Substitutions in a nanobody directed at plastocyanin

The target was plastocyanin from Halobacteriales, or possibly one domain of it.

Target sequence: MERRRFIATVGSGVAAGIAGCLDVGGDPTGENEVGMTISKFRPKEIRVEPGTTVTFINTSSHTHTVTAFENATPDSVGFWSSGDFDSQSEAVSAWQNSGGGGLSPNDEFTFTFEEAATYPYFCIPHYRPEAGTGMEGRVVVEF

Starting nanobody, numbered sequentially rather than by an antibody scheme: EVQLVESGGGVVQPGGSLRLSCVASRINISFAVMAWYRQTPGNQRDWLATIDVDDSTYYADSVKGRFTVSRDNAKNTVYLQMNSLRPEDTALYYCRDFLFDYWGQGTLVTVSS

The predicted pose of the binder on its target:
Amino acid sequence: MERRRFIATVGSGVAAGIAGCLDVGGDPTGENEVGMTISKFRPKEIRVEPGTTVTFINTSSHTHTVTAFENATPDSVGFWSSGDFDSQSEAVSAWQNSGGGGLSPNDEFTFTFEEAATYPYFCIPHYRPEAGTGMEGRVVVEF
Amino acid sequence: EVQLVESGGGVVQPGGSLRLSCVASRINISFAVMAWYRQTPGNQRDWLATIDVDDSTYYADSVKGRFTVSRDNAKNTVYLQMNSLRPEDTALYYCRDFLFDYWGQGTLVTVSS
């Protein structure tokens, strides 16, 4: 299988929905998490080891996507995105047609990075490379 | 196929104002990141302003405070309000959909001294 699909985890209020867990540290490992603010991935870069599952959490009131830059993704890993599309062009088309791949407030998307590489990604509705403040991030997977 | 049609260009005196329109068809701009560019002869297109899906706006330093981008999703139209125009603002003005890399045909603005 040349291309792996990863299941987007839709979790209502995961950051806030662990409110019963907040008193005891419901998510103690924040280092494998990427938050989606109104216009940013936070942190912009995380560093993890191969085999790590990263959780992308929409902590904002805005809709976001997590969409790989396909040409910068190792062939052995294949394209990855919220909404589980087959390609970057398919993900962009699905968003622009009907908001496909959208992560509503408190939704989550997870992906397990098996191969050492740098994995850049972006948010389709907030992609603004010319402004220098576009919603982009990266996962650095290294030993 | 997506079409973007700019209008509202013309000749204006320095210090004047113009409002440009970009009417889109076959794309719903409420899901699009839309931008304005301009081009002078012999030069590359310069980015001016961007409006994202949430109506957040961003500007190049050269036009910040003078130009305002906005949109009316019901009319499928993006606007560029240009105030305090200067001779160096003379250019062909384009709107763009970043995600599909669609461009309009442009509308000419001439600021005559």
């Amino acid at each position: 299988m040349e291309r792996r699909r990863f299941i987007a985890t839709v979790g209502s209020g995961v950051a806030a929905g662990i409110a019963g867990c907040l008193d005891v540290g419901g998510d103690p490992t924040g280092e494998n998490e990427v938050g989606m603010t109104i216009s940013k991935f936070r942190p912009k870069e995380i560093r993890v080891e191969p085999g790590t599952t990263v959780t992308f959490i929409n902590t904002s009131s805005h809709t976001h996507t997590v969409t790989a830059f396909e040409n910068a993704t190792p062939d052995s890993v294949g394209f990855w995105s919220s909404g589980d599309f087959d390609s970057q062009s398919e993900a962009v088309s699905a968003w622009q047609n009907s908001g496909g791949g959208g992560l509503s407030p408190n939704d989550e998307f997870t992906f397990t990075f098996e191969e050492a590489a740098t994995y850049p990604y972006f948010c389709i509705p907030h992609y603004r490379p010319e402004a220098g403040t576009g919603m982009e991030g990266r996962v650095v997977v290294e030993f | 196929e997506v079409q973007l049609v700019e209008s509202g260009g013309g000749v204006v005196q320095p210090g004047g104002s113009l409002r440009l329109s970009c009417v889109a068809s076959r794309i719903n701009i409420s899901f699009a990141v839309m931008a304005w560019y301009r081009q002078t002869p012999g030069n590359q297109r310069d980015w001016l302003a961007t409006i994202d899906v949430d109506d957040s706006t961003y500007y190049a330093d050269s036009v910040k405070g003078r130009f305002t981008v906005s949109r009316d999703n019901a009319k499928n139209t993006v606007y560029l309000q240009m105030n305090s125009l200067r001779p160096e603002d003379t250019a062909l003005y384009y709107c763009r959909d970043f995600l599909f890399d669609y461009w309009g045909q442009g509308t000419l603005v001439t600021v005559s001294s």

All structures and changes in binding described here were predicted by computation, and none was measured.

(1) For the Y58N candidate, predicted affinity declined steeply. In the starting design, which served as the first template, Tyr58 of the binder's CDR2 hydrogen-bonded to target Arg128 and lay against Arg128 and Ala131. With asparagine, no reliable binding mode emerged. The small, neutral amide probably offered too little in place of the ring.

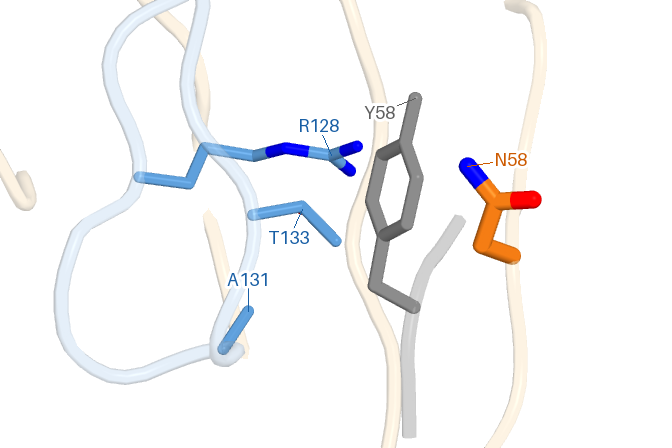
Y58N beside target Arg128, Ala131 and Thr133, with the old side chain in gray, the new one in orange and target residues in blue. Each close-up shows one of several predicted models, with close polar atoms joined by dashes; the discussion ignores those that don't recur across predictions.

(2) The next substitution was D54H, which greatly lowered the expected affinity relative to the template. Binder Asp54, in CDR2, had formed hydrogen bonds with target His62 and His126, whereas the histidine variant could not be placed with confidence. A compact carboxylate accepts hydrogen bonds well, and a bulkier imidazole presumably could not reproduce that arrangement.

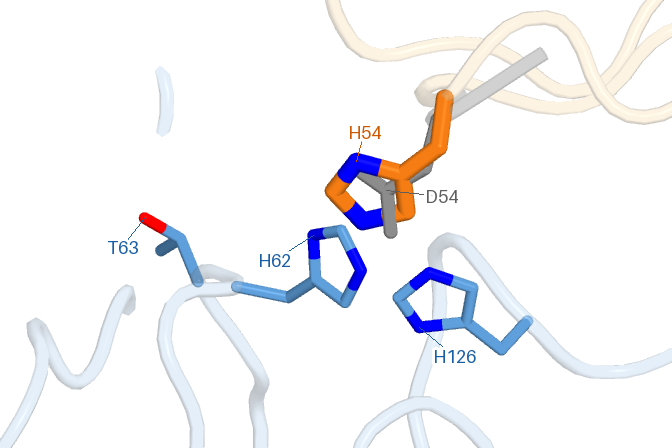
D54H with target His62, Thr63 and His126.

(3) With F100L in place, predicted binding rose. Phe100 of the binder's CDR3 had rested on the target helix at Val92, Ser93 and Gln96. Leucine kept Val92 and Gln96 but gave up Ser93, while binder Phe98 gained a contact with target Tyr127. The smaller hydrophobic side chain may have let the loop settle more closely. This candidate became the template.

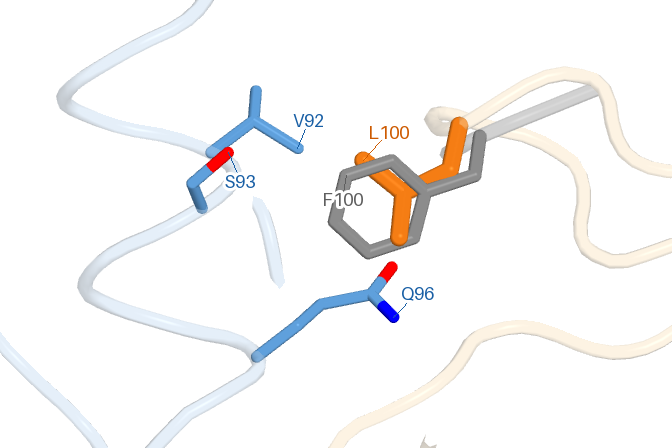
F100L with target Val92, Ser93 and Gln96.

(4) The binder carrying Y58W was predicted to be a weaker hit than the template. Tryptophan still covered target Arg128 and Ala131, but the tyrosine's hydrogen bond to Arg128 was lost. A larger ring apparently did not compensate for the missing polar interaction.

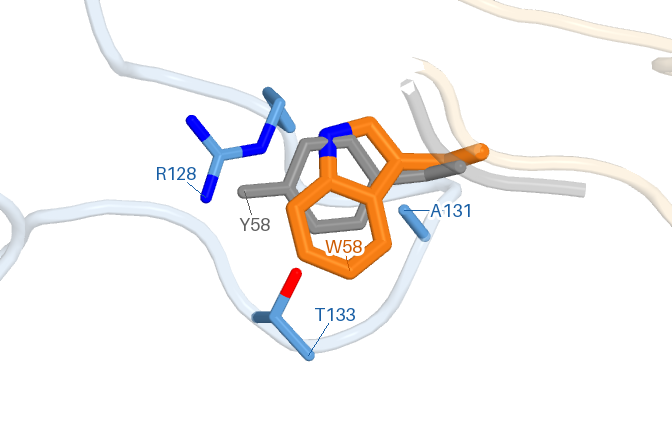
Y58W with target Arg128, Ala131 and Thr133.

(5) V33M was expected to leave the nanobody binding much less tightly. Val33, in the binder's CDR1, had sat against target Pro125, and no dependable complex was obtained with methionine. Since both side chains are hydrophobic, the likelier problem was shape, with a long, flexible chain occupying a space suited to a short, branched one.

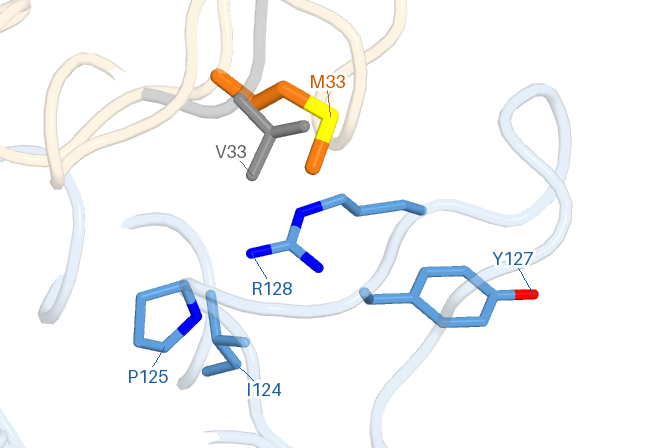
V33M with target Ile124, Pro125, Tyr127 and Arg128.

(6) The computed verdict on R96N was sharply reduced binding. Binder Arg96, in CDR3, had formed a salt bridge with target Glu130 in the starting design, but only grazed it in the template. So slight a contact did not explain why the variant lacked a credible pose. The arginine may have supported the loop or balanced nearby negative charge.

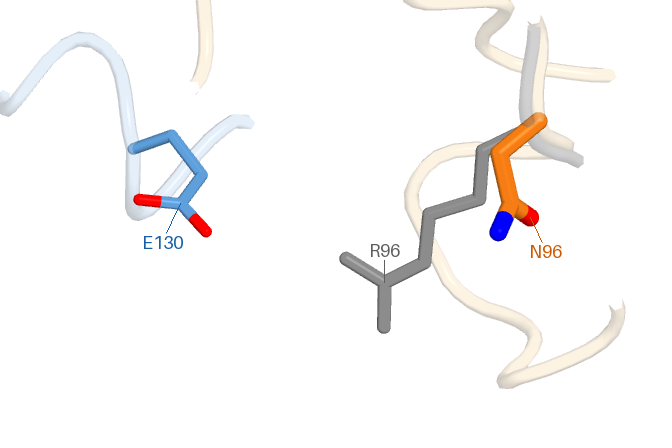
R96N near target Glu130, with the two binders superposed.

(7) For the F31L candidate, modelled affinity improved. Phe31 of the binder's CDR1 had made a backbone hydrogen bond to target Trp95 and contacted Trp95, Gln96, Ser98 and Gly99. Leucine preserved all of this except the Gly99 contact. The gain was not evident from the contacts, although leucine may have fitted the end of the helix more comfortably. F31L joined F100L in the template.

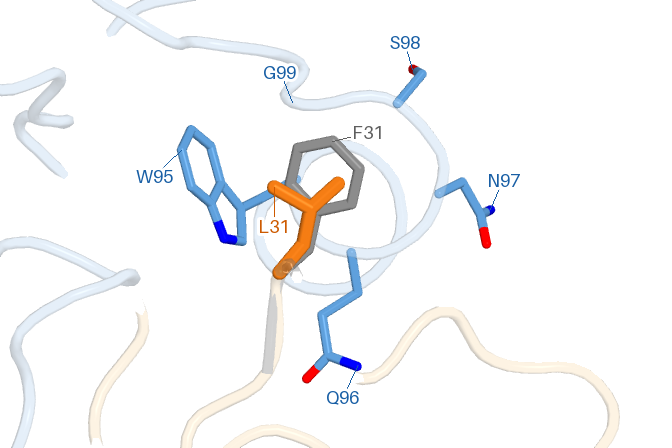
F31L with target Trp95, Gln96, Asn97, Ser98 and Gly99.

(8) Next came F98E, for which predicted affinity was lowered far below that of the template. Binder Phe98, in CDR3, had lain against target Tyr127 and Pro129, and the glutamate variant found no convincing position on the target. The loss of aromatic packing and the arrival of an acid near target Glu130 were both plausible costs in this background.

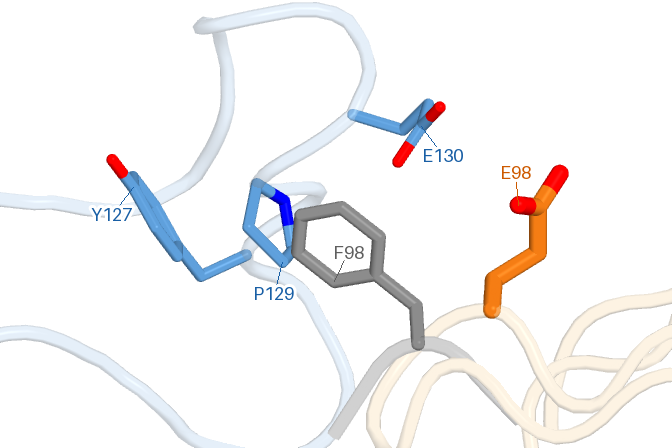
F98E with target Tyr127, Pro129 and Glu130.

(9) With I27L/L100I in place, computed binding fell steeply. Binder Ile27, in CDR1, had only brushed target Gln96, while Leu100 had rested against it. Neither replacement held a consistent target contact, the pose shifted, and binder Tyr58 lost its hydrogen bond to target Arg128. Both substitutions merely moved a side-chain branch, which suggested a sensitivity to shape, but their effects could not be separated.

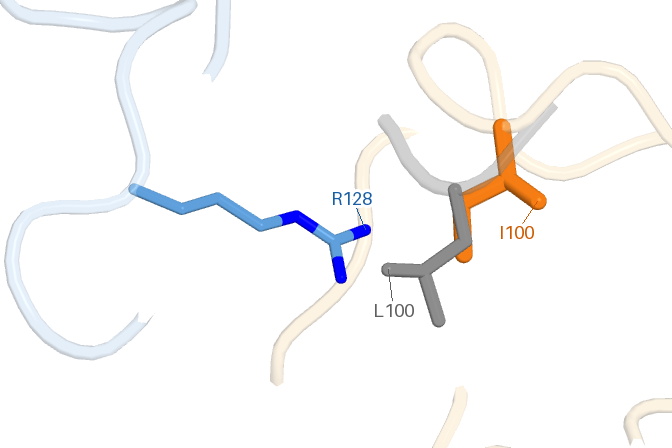
L100I and target Arg128, with the two binders superposed.

(10) The L31V binder was a weaker predicted hit than the template. Leu31 had engaged target Trp95, Gln96 and Ser98, but the variant adopted a different pose in which Val31 met target Ala72, Thr118 and Pro120. Valine, shorter and branched closer to the backbone, perhaps could not fill the site that phenylalanine and leucine had occupied.

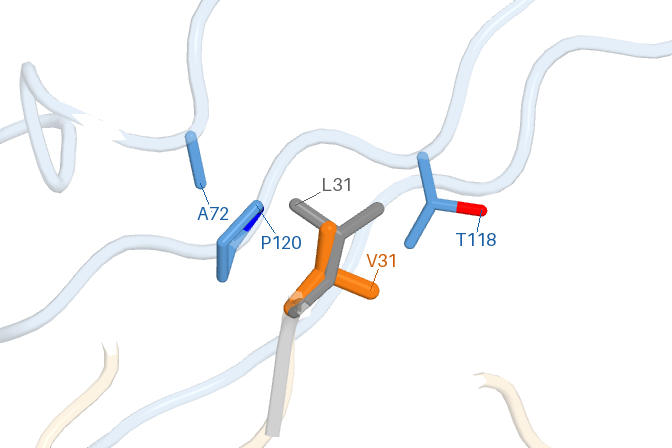
L31V with target Ala72, Thr118 and Pro120, with the two binders superposed.

(11) According to the prediction, Y58D left the nanobody binding more tightly. Aspartate replaced the tyrosine's hydrogen bond to target Arg128 with a salt bridge, kept the Ala131 contact, and hydrogen-bonded to target Thr133. Binder Asp52 also gained contact with target His126. Because the similarly sized asparagine had fared poorly, the negative charge probably mattered. Y58D was carried forward with F31L and F100L.

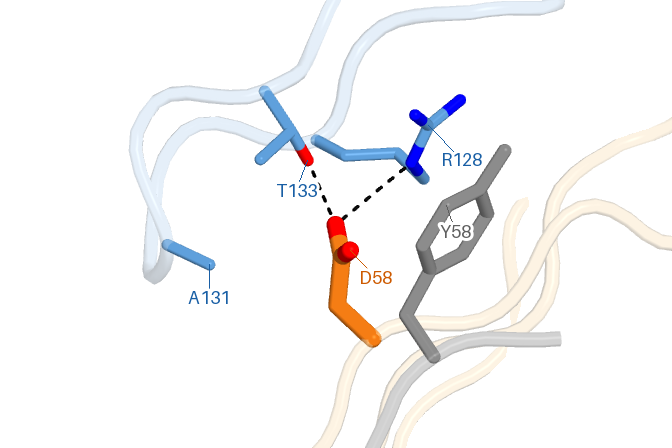
Y58D with target Arg128, Ala131 and Thr133.

(12) F98E was introduced into this updated template, and the verdict was greatly reduced predicted binding. Binder Phe98 had by then contacted target Glu130 as well as Tyr127 and Pro129. Glutamate again yielded no trustworthy pose, so the new salt bridge in CDR2 was evidently not enough to offset the exchange.

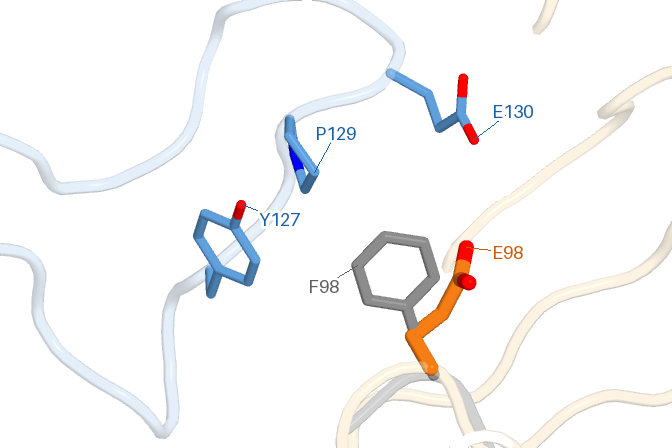
F98E with target Tyr127, Pro129 and Glu130, with the two binders superposed.

(13) For the L100G candidate, expected affinity declined markedly. Binder Leu100 had covered target Val92 and Gln96, and without its side chain the complex could not be modelled reliably. Glycine removes hydrophobic surface and makes a loop more flexible. The earlier benefit of leucine over phenylalanine therefore seemed to reflect fit rather than smallness alone.

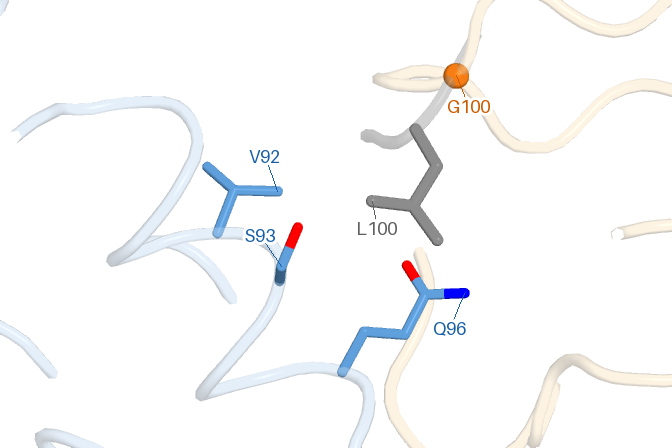
L100G with target Val92, Ser93 and Gln96, with the two binders superposed.

(14) In the case of D58E, modelled affinity was much lower than the template's. Binder Asp58 had engaged target Arg128, Ala131 and Thr133, whereas glutamate lost these partners and hydrogen-bonded to target Ser61 instead. The charge was unchanged, so the additional methylene presumably put the carboxylate out of register with the original site.

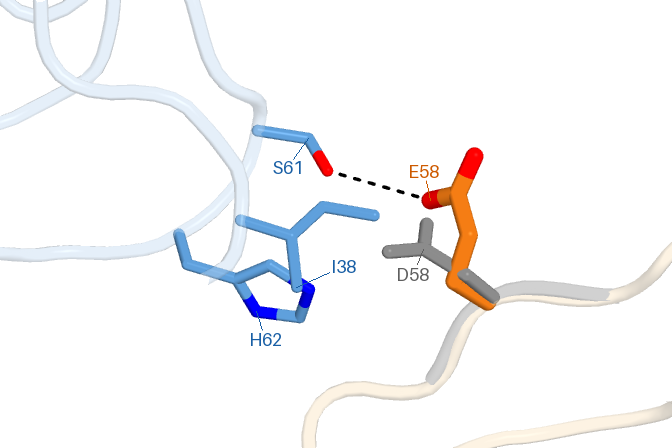
D58E with target Ile38, Ser61 and His62, with the two binders superposed.

(15) With S56N/F98E in place, predicted binding rose. In the binder's CDR2, Ser56 had scarcely reached target Arg128, whereas Asn56 lay against it. Glu98 retained the Tyr127 contact, lost that with Pro129, and sat close to the like-charged Glu130, while binder Leu99 gained contact with target Phe122. F98E alone had been strongly unfavorable in the same template, so Asn56 appeared to make the glutamate tolerable. S56N was never tested alone, however, and whether Glu98 contributed anything remained unknown. Both substitutions entered the template.

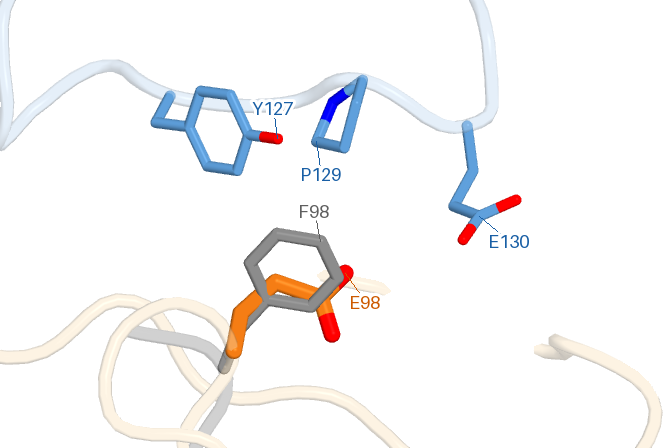
F98E, from the S56N/F98E candidate, with target Tyr127, Pro129 and Glu130.

(16) The binder with D58H was predicted to be a far weaker hit than the template. Histidine still touched target Arg128, but the salt bridge and the contacts with Ala131 and Thr133 disappeared. Binder Asn56 also left Arg128, and binder Glu98 was no longer near target Glu130. A largely neutral imidazole probably could not secure this region as aspartate had.

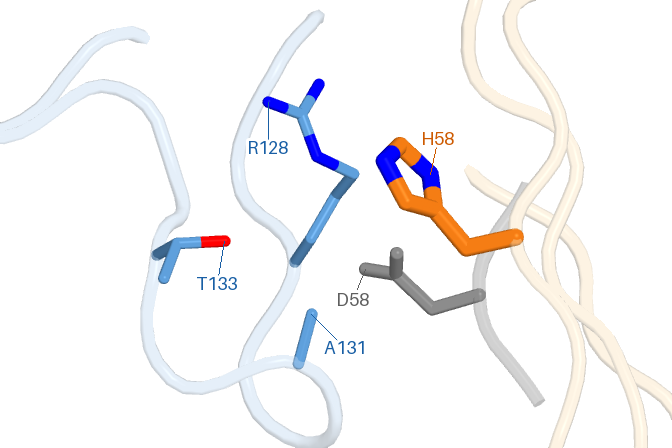
D58H with target Arg128, Ala131 and Thr133.

The best design was candidate 15, which carried F31L/S56N/Y58D/F98E/F100L. Its interface was modelled with confidence, and its predicted binding was far better than that of the starting nanobody.

Final sequence: EVQLVESGGGVVQPGGSLRLSCVASRINISLAVMAWYRQTPGNQRDWLATIDVDDNTDYADSVKGRFTVSRDNAKNTVYLQMNSLRPEDTALYYCRDELLDYWGQGTLVTVSS

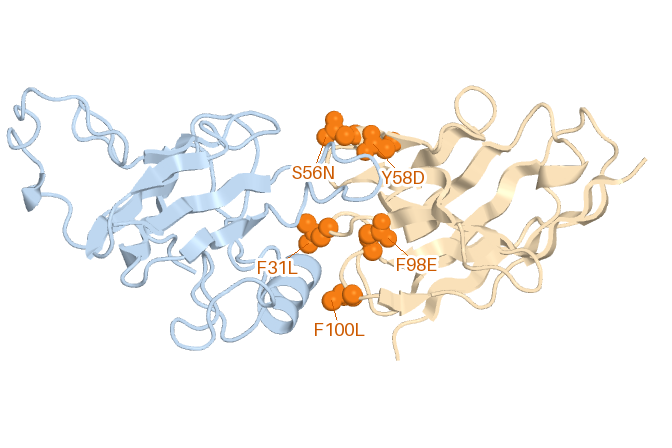
The final complex, with the target in pale blue, the binder in pale orange and the side chains that differ from the start as orange spheres.

Overall, the predictions favored a binder that met the target's His126–Arg128 loop and neighboring His62 with short acidic side chains. Binder Asp52 and Asp58 paired with target Arg128, with Asn56 alongside, and Asp54 hydrogen-bonded to both histidines. Around the target helix, the preference was for medium-sized hydrophobic residues: binder Leu31 against Trp95, and Leu100 against Val92 and Gln96. Binder Val33 lay on target Pro125 and Tyr127. Among positions never varied, binder Leu99 covered a hydrophobic patch of target Val92, Phe122, Ile124 and Tyr127, Asp97 hydrogen-bonded to target Gln96, and framework Tyr37 and Trp47 met target Glu130.

The predictions argued against lengthening binder Val33, shortening Leu31 to valine, reducing Leu100 to glycine, or exchanging Asp54 for histidine or Arg96 for asparagine. Glutamate at binder position 98 was favored only in the company of Asn56. Position 58 appeared to need both the right chemistry and the right reach, since aspartate was preferred and tyrosine was workable, while asparagine, tryptophan, glutamate and histidine all lowered predicted binding.